# Fitting a nanobody to a PIN domain protein

How does a binder cover an oily patch while also satisfying the charged and polar groups around it? That is the problem posed by this mostly helical site on a PIN domain protein from Bacteroidota, where leucines and phenylalanines lie among acidic residues, a glutamine and a histidine. All structures and outcomes here are computational predictions, with no experimental measurements behind them.

Target sequence: MKQKVFADTNVMVDLLAHRVPFYEAAMRLFSLADRGECTIVVSALSFSTTAYLLERKLNYEDLSLVLRQFASIVEIASVDERTVRKSLSATSGFRDIEDAMQHYAALQTGCDAIVTRNVKDFTQADIPVYTPDEFLAKEV

Starting nanobody: QLQLVESGGGLVQAGGSMRLSCAASGTGRVLNAGWHRQAPGKQRELVAKIEIASTEYDDSVKGRFTISRDNTKNTVYLQMNSLKVEDTAVYYCAASANILGKDIYWGQGTQVTVSS

This is the structural model for those sequences.
């Protein structure tokens, strides 16, 4: 049965900005989704952050093309009023509001796990958290 | 979907310069590209690559070769300076229109000959 996992913004940026040494694991992870071997969910927020980071390196047409291709291999979790309100709740326990929003988006979309380079940023998560390398090493 | 045609090769004296071009046609934009070379009796080796946000060079050409692209022409370049006899090879362009680098297309190659 195919797993459904949430990838945080840094993993998306590792792929698209080619950030060494993290790029290869991100590429292998998203290649699984491209081949239909798992479902990867990213937040709509991740697109805004990634666009901001890449706009210094790519013109608009190239940036748009890159993001459209990425959007074709992932599912995109919306950011709505409920996402924001849950993330701002005093009981969320996260130190970073963006991480809280991503965690809630992963729950809302029914993800089985979160994949992030920075597992310690998600110690409050209600579902398993893996690095890309850890996730790739698991049998599915 | 991509068709690649290399040009710009030929004969040059050691210490000289040459610019190779790789024009891509067909459907799609070059997102990832590279130059490889194959000297007589040797295996094809990566020389330089250009990706969405980065470039990478083989140690033997660092500081002498520069890969670049012109997205308005869907063309990739290799500027080769301070050429050495050891740079003599057939140079091949490889490119992909895919963010994951799959579906790689190759050109026919262009001969570069560096004379002493």
């Amino acid at each position: 049965m195919k797993q459904k996992v949430f990838a945080d913004t840094n993993v998306m940026v590792d792929l698209l900005a080619h950030r060494v040494p993290f790029y290869e694991a991100a590429m292998r992870l998203f290649s699984l989704a491209d081949r239909g071997e798992c479902t990867i969910v990213v937040s709509a927020l991740s697109f805004s952050t990634t666009a901001y980071l890449l706009e210094r390196k790519l013109n608009y047409e190239d940036l748009s093309l890159v993001l459209r291709q990425f959007a074709s291999i992932v599912e995109i979790a919306s950011v709505d009023e409920r996402t924001v309100r849950k993330s701002l709740s005093a009981t969320s326990g996260f130190r970073d509001i963006e991480d809280a929003m991503q965690h809630y988006a992963a729950l809302q979309t029914g993800c089985d796990a979160i994949v992030t380079r920075n597992v310690k940023d998600f110690t409050q998560a209600d579902i398993p958290v893996y690095t890309p390398d850890e996730f790739l090493a698991k049998e599915v | 979907q991509l068709q690649l045609v290399e040009s710009g090769g030929g004969l040059v004296q050691a210490g000289g310069s040459m610019r190779l071009s790789c024009a891509a046609s067909g459907t799609g934009r070059v997102l990832n590209a590279g130059w490889h070379r194959q000297a007589p009796g040797k295996q094809r080796e990566l020389v330089a690559k250009i990706e969405i946000a980065s470039t990478e060079y083989d140690d033997s050409v660092k500081g002498r070769f520069t890969i670049s692209r012109d997205n308005t022409k869907n063309t990739v370049y290799l500027q080769m300076n301070s050429l050495k006899v050891e740079d003599t090879a057939v140079y091949y362009c490889a490119a992909s229109a895919n963010i994951l680098g799959k579906d790689i297309y190759w050109g026919q190659g262009t001969q570069v000959t560096v004379s002493s």

Numbering runs sequentially along each chain and follows no antibody scheme. The nanobody meets the target mainly through three loops, CDR1, CDR2 and CDR3. Each trial modifies the running best, initially the starting design, and is compared with it.

## Trial 1: N to Q at position 98

Binder N98, in CDR3, only grazes target Q69. What does a longer amide do here?

Prediction: The variant scores below the running best. Q98 still only grazes Q69, although binder I99 and L100 gain contact with target I73. The contacts do not explain the decline.

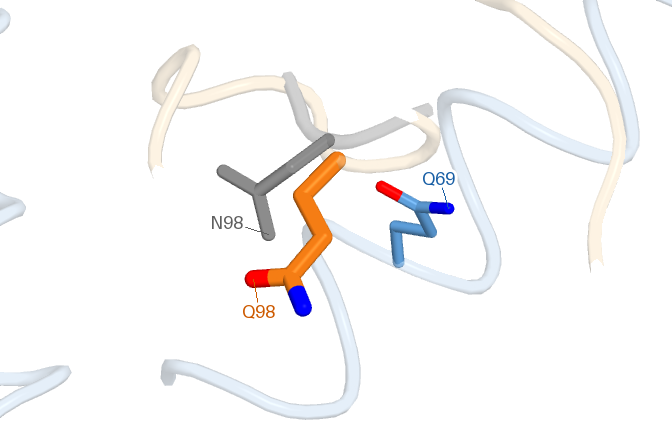
N to Q at position 98, with the old side chain in gray, the new one in orange and target Q69 in blue. Only one of the repeated predictions is pictured each time, with dashes for its possible hydrogen bonds; the discussion ignores those that don't recur across predictions.

## Trial 2: L to F at position 100

Binder L100, in CDR3, rests against target L15, F30 and D34. How does an aromatic ring compare?

Prediction: The replacement is predicted to weaken binding. F100 keeps those partners and adds target I73, so the broad, rigid ring may simply fit this patch less comfortably than a branched chain.

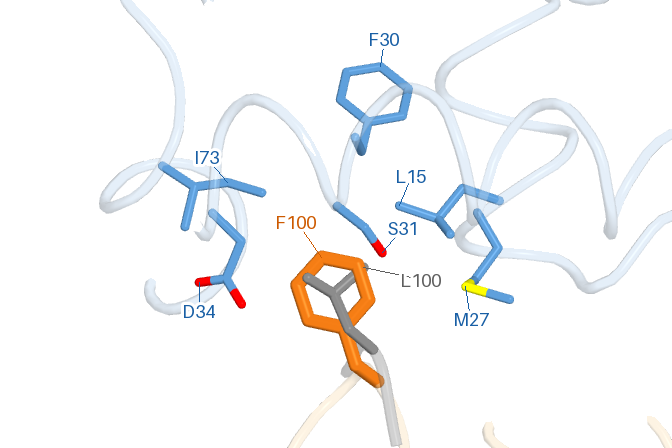
L to F at position 100, among target L15, F30, D34 and I73.

## Trial 3: L to R at position 100

Binder L100 touches acidic D34 on the target as well as nonpolar L15 and F30. What if it becomes a positively charged arginine?

Prediction: This design scores far below the running best. No reliable bound arrangement emerges, so its contacts are unknown. Burying a charge against nonpolar residues may cost more than pairing with D34 could return.

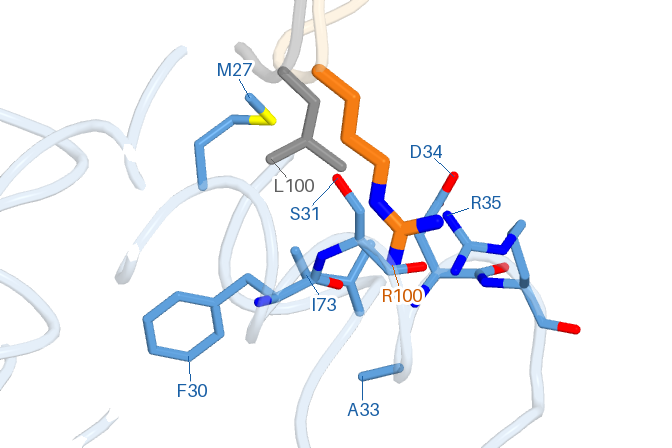
L to R at position 100, laid onto the earlier design's pose near target F30, D34 and R35.

## Trial 4: R to S at position 29 and N to Q at position 98

Binder R29, in CDR1, forms a salt bridge with target D62 and leans on L65, while binder N98 skims target Q69. What follows from serine at 29 with glutamine at 98?

Prediction: The pair is predicted to be damaging. S29 loses the bridge and hardly reaches L65, Q98 stays marginal, and binder L100 picks up target I73. The lost bridge may matter, but Q98 scores lower even alone.

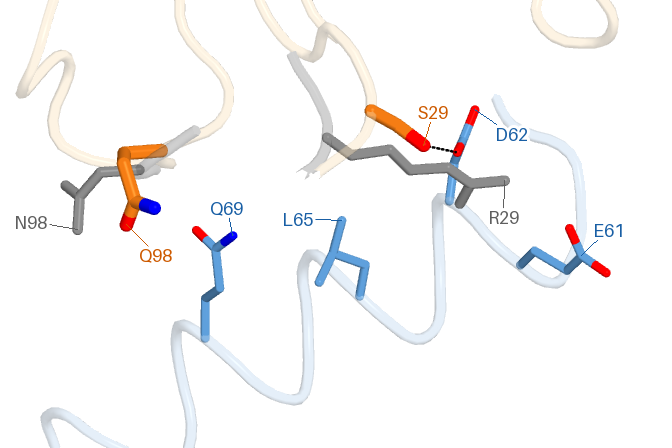
R to S at position 29 and N to Q at position 98, with target E61, D62, L65 and Q69.

## Trial 5: E to Y at position 51

Binder E51, in CDR2, lies against H18 in a target loop. How does tyrosine fare in its place?

Prediction: Tyrosine is predicted to strengthen binding, and Y51 joins the running best. Its partner is still H18. In this setting, an uncharged side chain with more nonpolar surface may cover the histidine ring better.

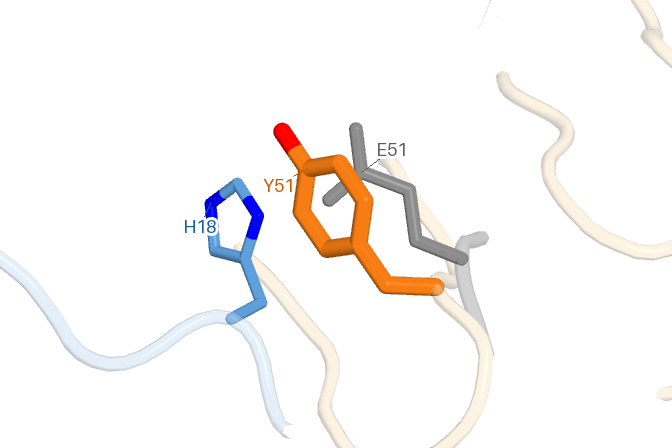
E to Y at position 51, beside target H18.

## Trial 6: L to R at position 31 and Y to M at position 51

Binder L31, in CDR1, now touches target V66, and binder Y51 touches target H18. What happens with arginine at 31 and methionine at 51?

Prediction: Together they score far below the running best, and the complex cannot be modelled with confidence. A charge beside nonpolar V66 is a plausible cause, though this trial alone cannot separate the replacements.

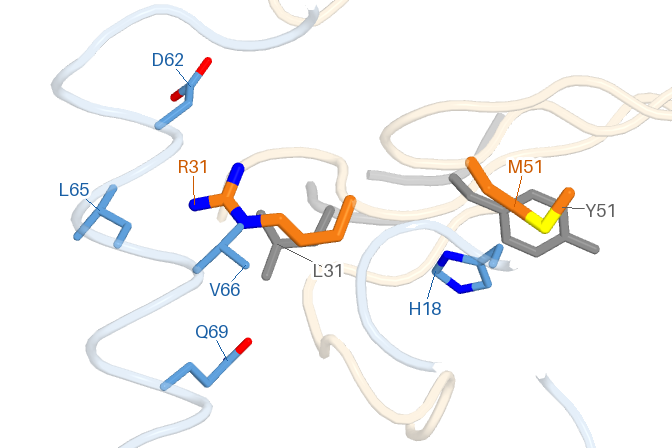
L to R at position 31 and Y to M at position 51, with target H18, L65 and V66.

## Trial 7: K to Y at position 102

Binder K102, in CDR3, makes a salt bridge with target D34. What is the effect of a neutral tyrosine?

Prediction: The replacement is predicted to be tolerated, without a gain, so K102 stays. Y102 gives up the bridge and hydrogen bonds to target S31, and one polar contact may offset the other.

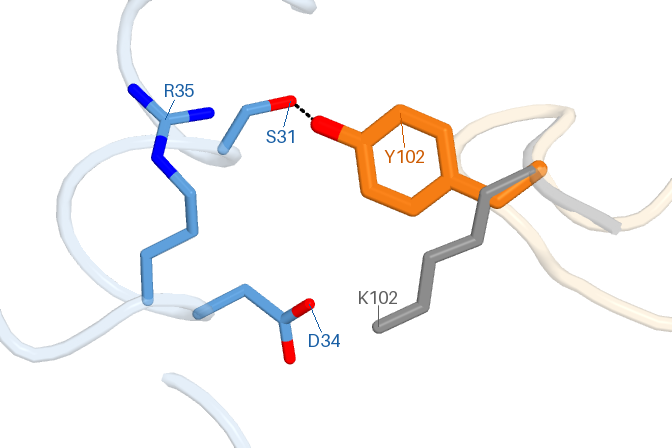
K to Y at position 102, near target S31, D34 and R35.

## Trial 8: K to R at position 102

What if binder K102, paired with target D34, instead becomes arginine and keeps its charge?

Prediction: The variant scores about level with the running best and is not carried forward. R102 bridges to the same aspartate, suggesting that either positive group serves.

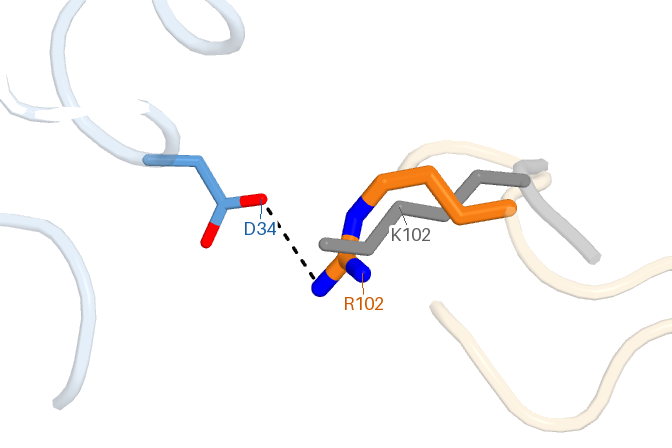
K to R at position 102, beside target D34.

## Trial 9: R to Y at position 29 and Y to P at position 51

Binder R29 pairs with target D62 and contacts L65, while binder Y51 meets target H18. How do tyrosine at 29 and proline at 51 perform together?

Prediction: Binding is predicted to weaken. Y29 retains L65 but loses the salt bridge, and P51 still meets H18. Binder L31 gains target L65, and binder E56 hydrogen bonds to H18. Either the lost charge pair or proline's backbone constraint could be responsible.

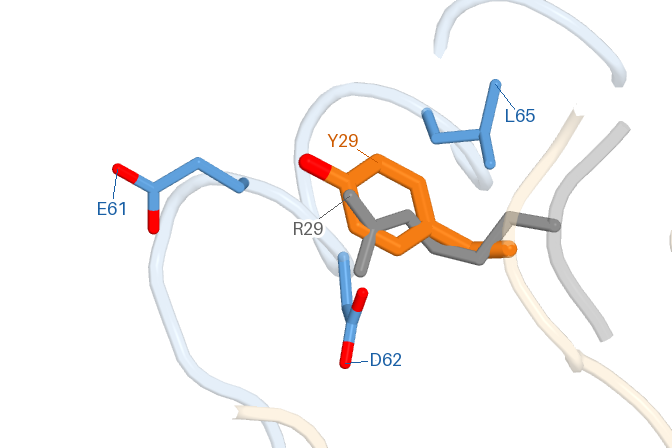
R to Y at position 29, with target E61, D62 and L65.

## Trial 10: Y to M at position 51

Binder Y51 sits against target H18. What does methionine do as the only replacement?

Prediction: It scores about the same, and Y51 remains. M51 also lies against H18, so nonpolar contact seems sufficient in this design. That points to arginine at 31 as the likely source of damage in trial 6.

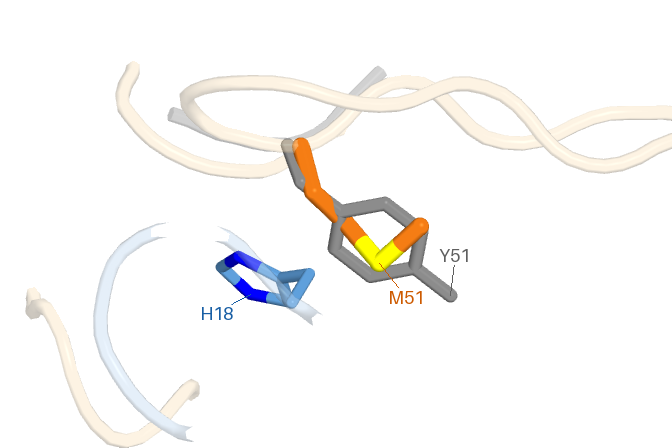
Y to M at position 51, beside target H18.

## Trial 11: I to L at position 52 and N to S at position 98

Binder I52, in CDR2, contacts target L58 and V66, while binder N98 brushes target Q69. What comes of leucine at 52 with serine at 98?

Prediction: The pair is predicted to be advantageous, and both enter the running best. L52 touches only L58, and S98 still just brushes Q69. Elsewhere, binder Y51 gains a hydrogen bond to the backbone of target L16, binder R29 bridges to target E61, and binder L31 reaches target L65. The interface may settle more favorably, but neither replacement can be credited alone.

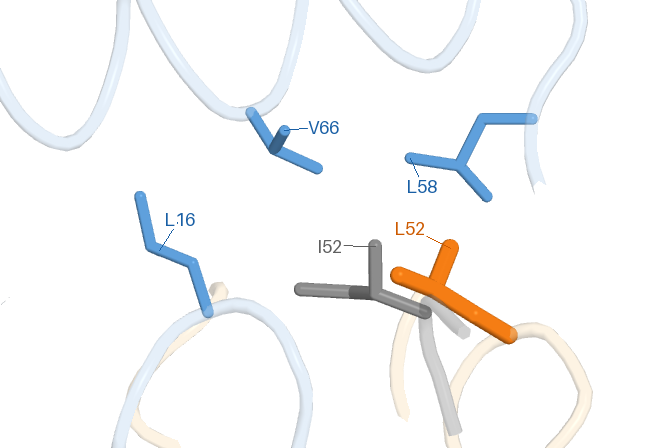
I to L at position 52, with target L16, L58 and V66.

## Trial 12: L to F at position 52

Binder L52 touches just L58 on the target. How does the larger phenylalanine compare?

Prediction: It scores above the running best and is carried forward. F52 spans target L58, D62 and V66, probably filling the space more fully. Binder K49 gains a salt bridge with target E24, and binder E56 meets target Y23, though it also nears the like charge of E24. Binder R29, L31 and S54 lose their respective contacts with target E61, V66 and H18.

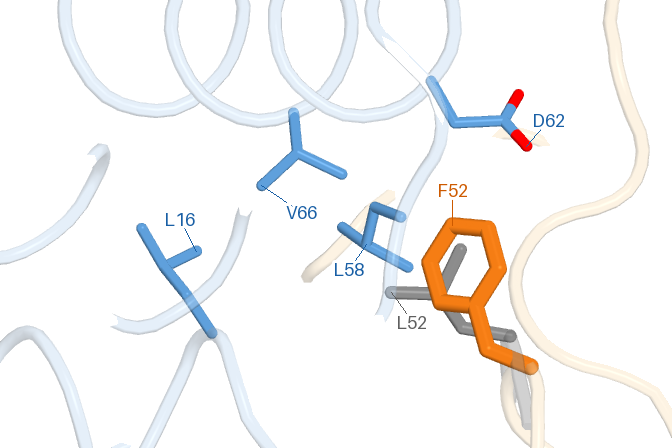
L to F at position 52, among target L16, L58, D62 and V66.

## Trial 13: L to F at position 31

Binder L31 now rests on target L65. What does the same exchange for phenylalanine do in CDR1?

Prediction: It is predicted to weaken binding greatly. F31 touches target L65, V66 and Q69, but binder K49 and E56 lose their hydrogen bonds to target Y23, and K49 loses its bridge to target E24. The added bulk may nudge CDR2 away from these partners.

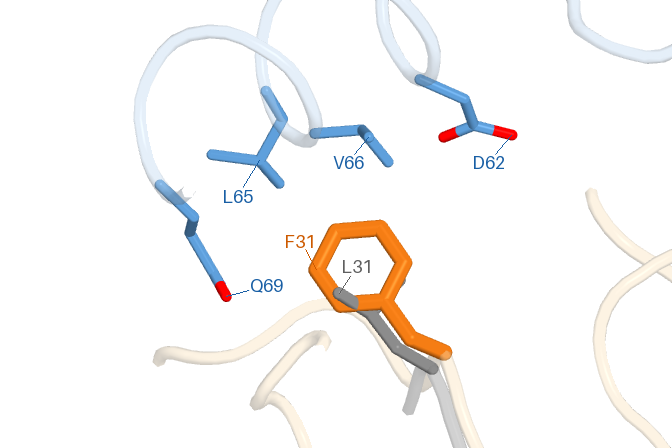
L to F at position 31, with target D62, L65, V66 and Q69.

## Trial 14: S to Y at position 98

Binder S98 makes only glancing contact with target Q69. What happens with a much larger tyrosine?

Prediction: The design scores below the running best. Y98 lies against target D34 and Q69 and hydrogen bonds to D34, while binder S54 regains target H18. These gains leave the decline unexplained, although the glutamine result also suggests that extra size is unwelcome here.

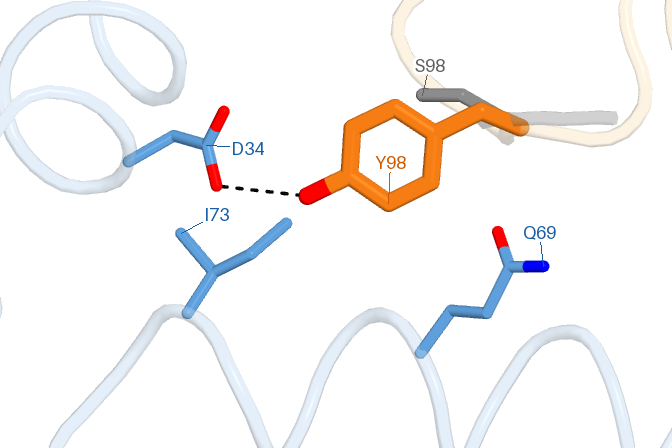
S to Y at position 98, near target D34, Q69 and I73.

## Trial 15: Y to H at position 51

Binder Y51 now contacts target L16 and H18 and hydrogen bonds to the L16 backbone. How does histidine's smaller ring fare?

Prediction: Histidine is predicted to be highly damaging. H51 touches and hydrogen bonds to H18 but loses L16, and binder K49 parts from target Y23 and E24. Binder F52 trades target D62 for L16, while binder framework residues R69 and N71 engage D62. Histidine is probably too short to reproduce tyrosine's backbone bond.

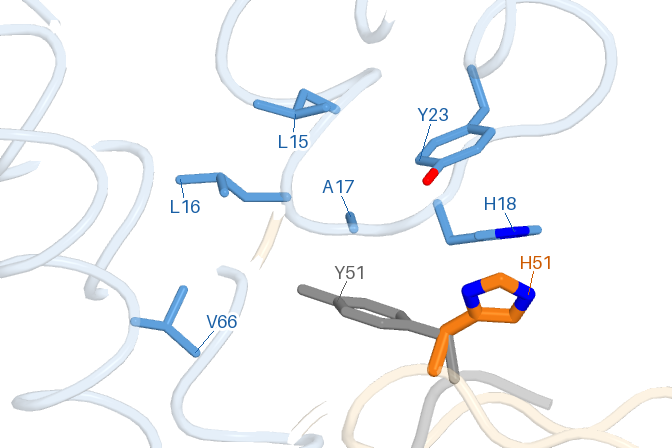
Y to H at position 51, with target L16, H18 and Y23.

## Trial 16: L to I at position 100

Binder L100 now sits among target L15, F30, D34 and I73. What does its isomer isoleucine change?

Prediction: The exchange is predicted to be tolerated, with little difference, and L100 stays. I100 swaps F30 for target S31 and keeps the other partners. A branched aliphatic chain of this size appears to suit the patch in either shape.

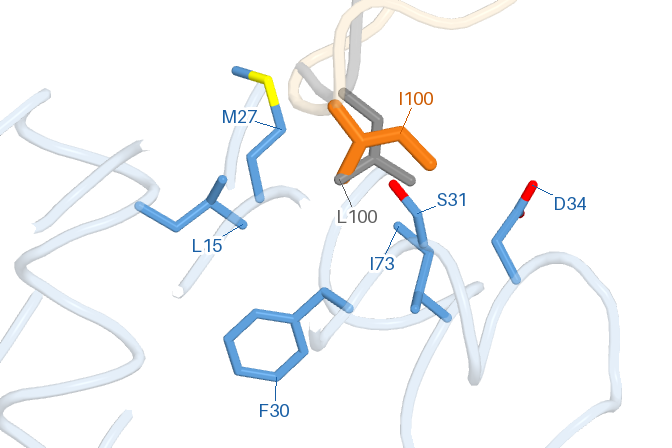
L to I at position 100, among target L15, F30, S31, D34 and I73.

## Trial 17: Y to M at position 51

Binder Y51 touches target H18 and L16 and bonds to the L16 backbone. What does methionine do with F52 and S98 now in the binder?

Prediction: It scores far below the running best. M51 keeps only H18, and the nanobody shifts on the target. Binder K49 loses target Y23 and E24, binder F52 moves from target D62 to L16, and binder N71 hydrogen bonds to D62. Unlike in trial 10, the replacement removes a backbone hydrogen bond, which likely explains the different outcome.

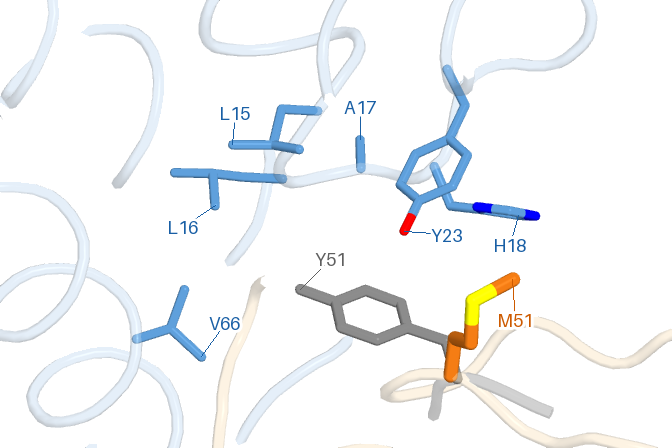
Y to M at position 51, with target L16, H18 and Y23.

## Which design ranks highest?

The design from trial 12 scores far above the start, and its interface is predicted with confidence. It carries E to Y at position 51, I to F at position 52 and N to S at position 98.

Its sequence: QLQLVESGGGLVQAGGSMRLSCAASGTGRVLNAGWHRQAPGKQRELVAKIYFASTEYDDSVKGRFTISRDNTKNTVYLQMNSLKVEDTAVYYCAASASILGKDIYWGQGTQVTVSS

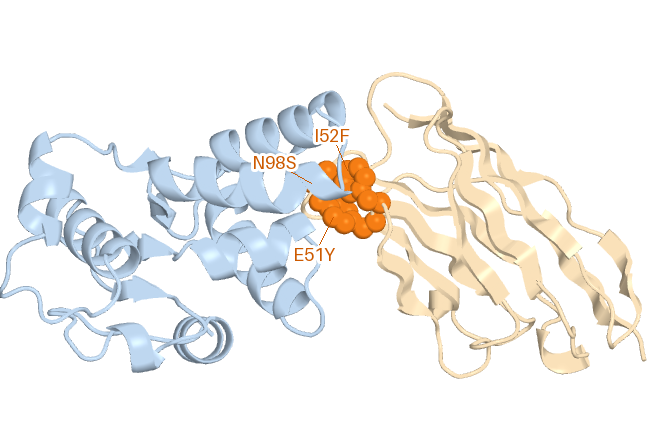
The whole final complex, with the target in pale blue, the binder in pale orange and side chains that differ from the start as orange spheres.

## What does this target want from a binder?

The predictions favor two aromatic residues in CDR2: tyrosine at 51, reaching target H18 and the L16 backbone, and phenylalanine at 52, covering target L58, D62 and V66. Alongside them, binder K49 and E56 make polar contacts with target Y23, and K49 pairs with target E24.

In CDR3, they favor leucine or isoleucine at 100 and a small residue at 98, while 102 accepts lysine, arginine or tyrosine. Binder I99 lies among target L16, V66, F70 and I73, and both it and binder A97 make backbone hydrogen bonds to target Q69, though neither is varied. In CDR1, the favored design keeps leucine at 31 against target L65 and arginine at 29 against target D62, although R29 is never tested alone.

The predictions argue against arginine or phenylalanine at 31 and 100, against glutamine or tyrosine at 98, and against replacing Y51 once its backbone bond has formed. Extra contact at one position is no sure gain, especially when polar contacts elsewhere are lost.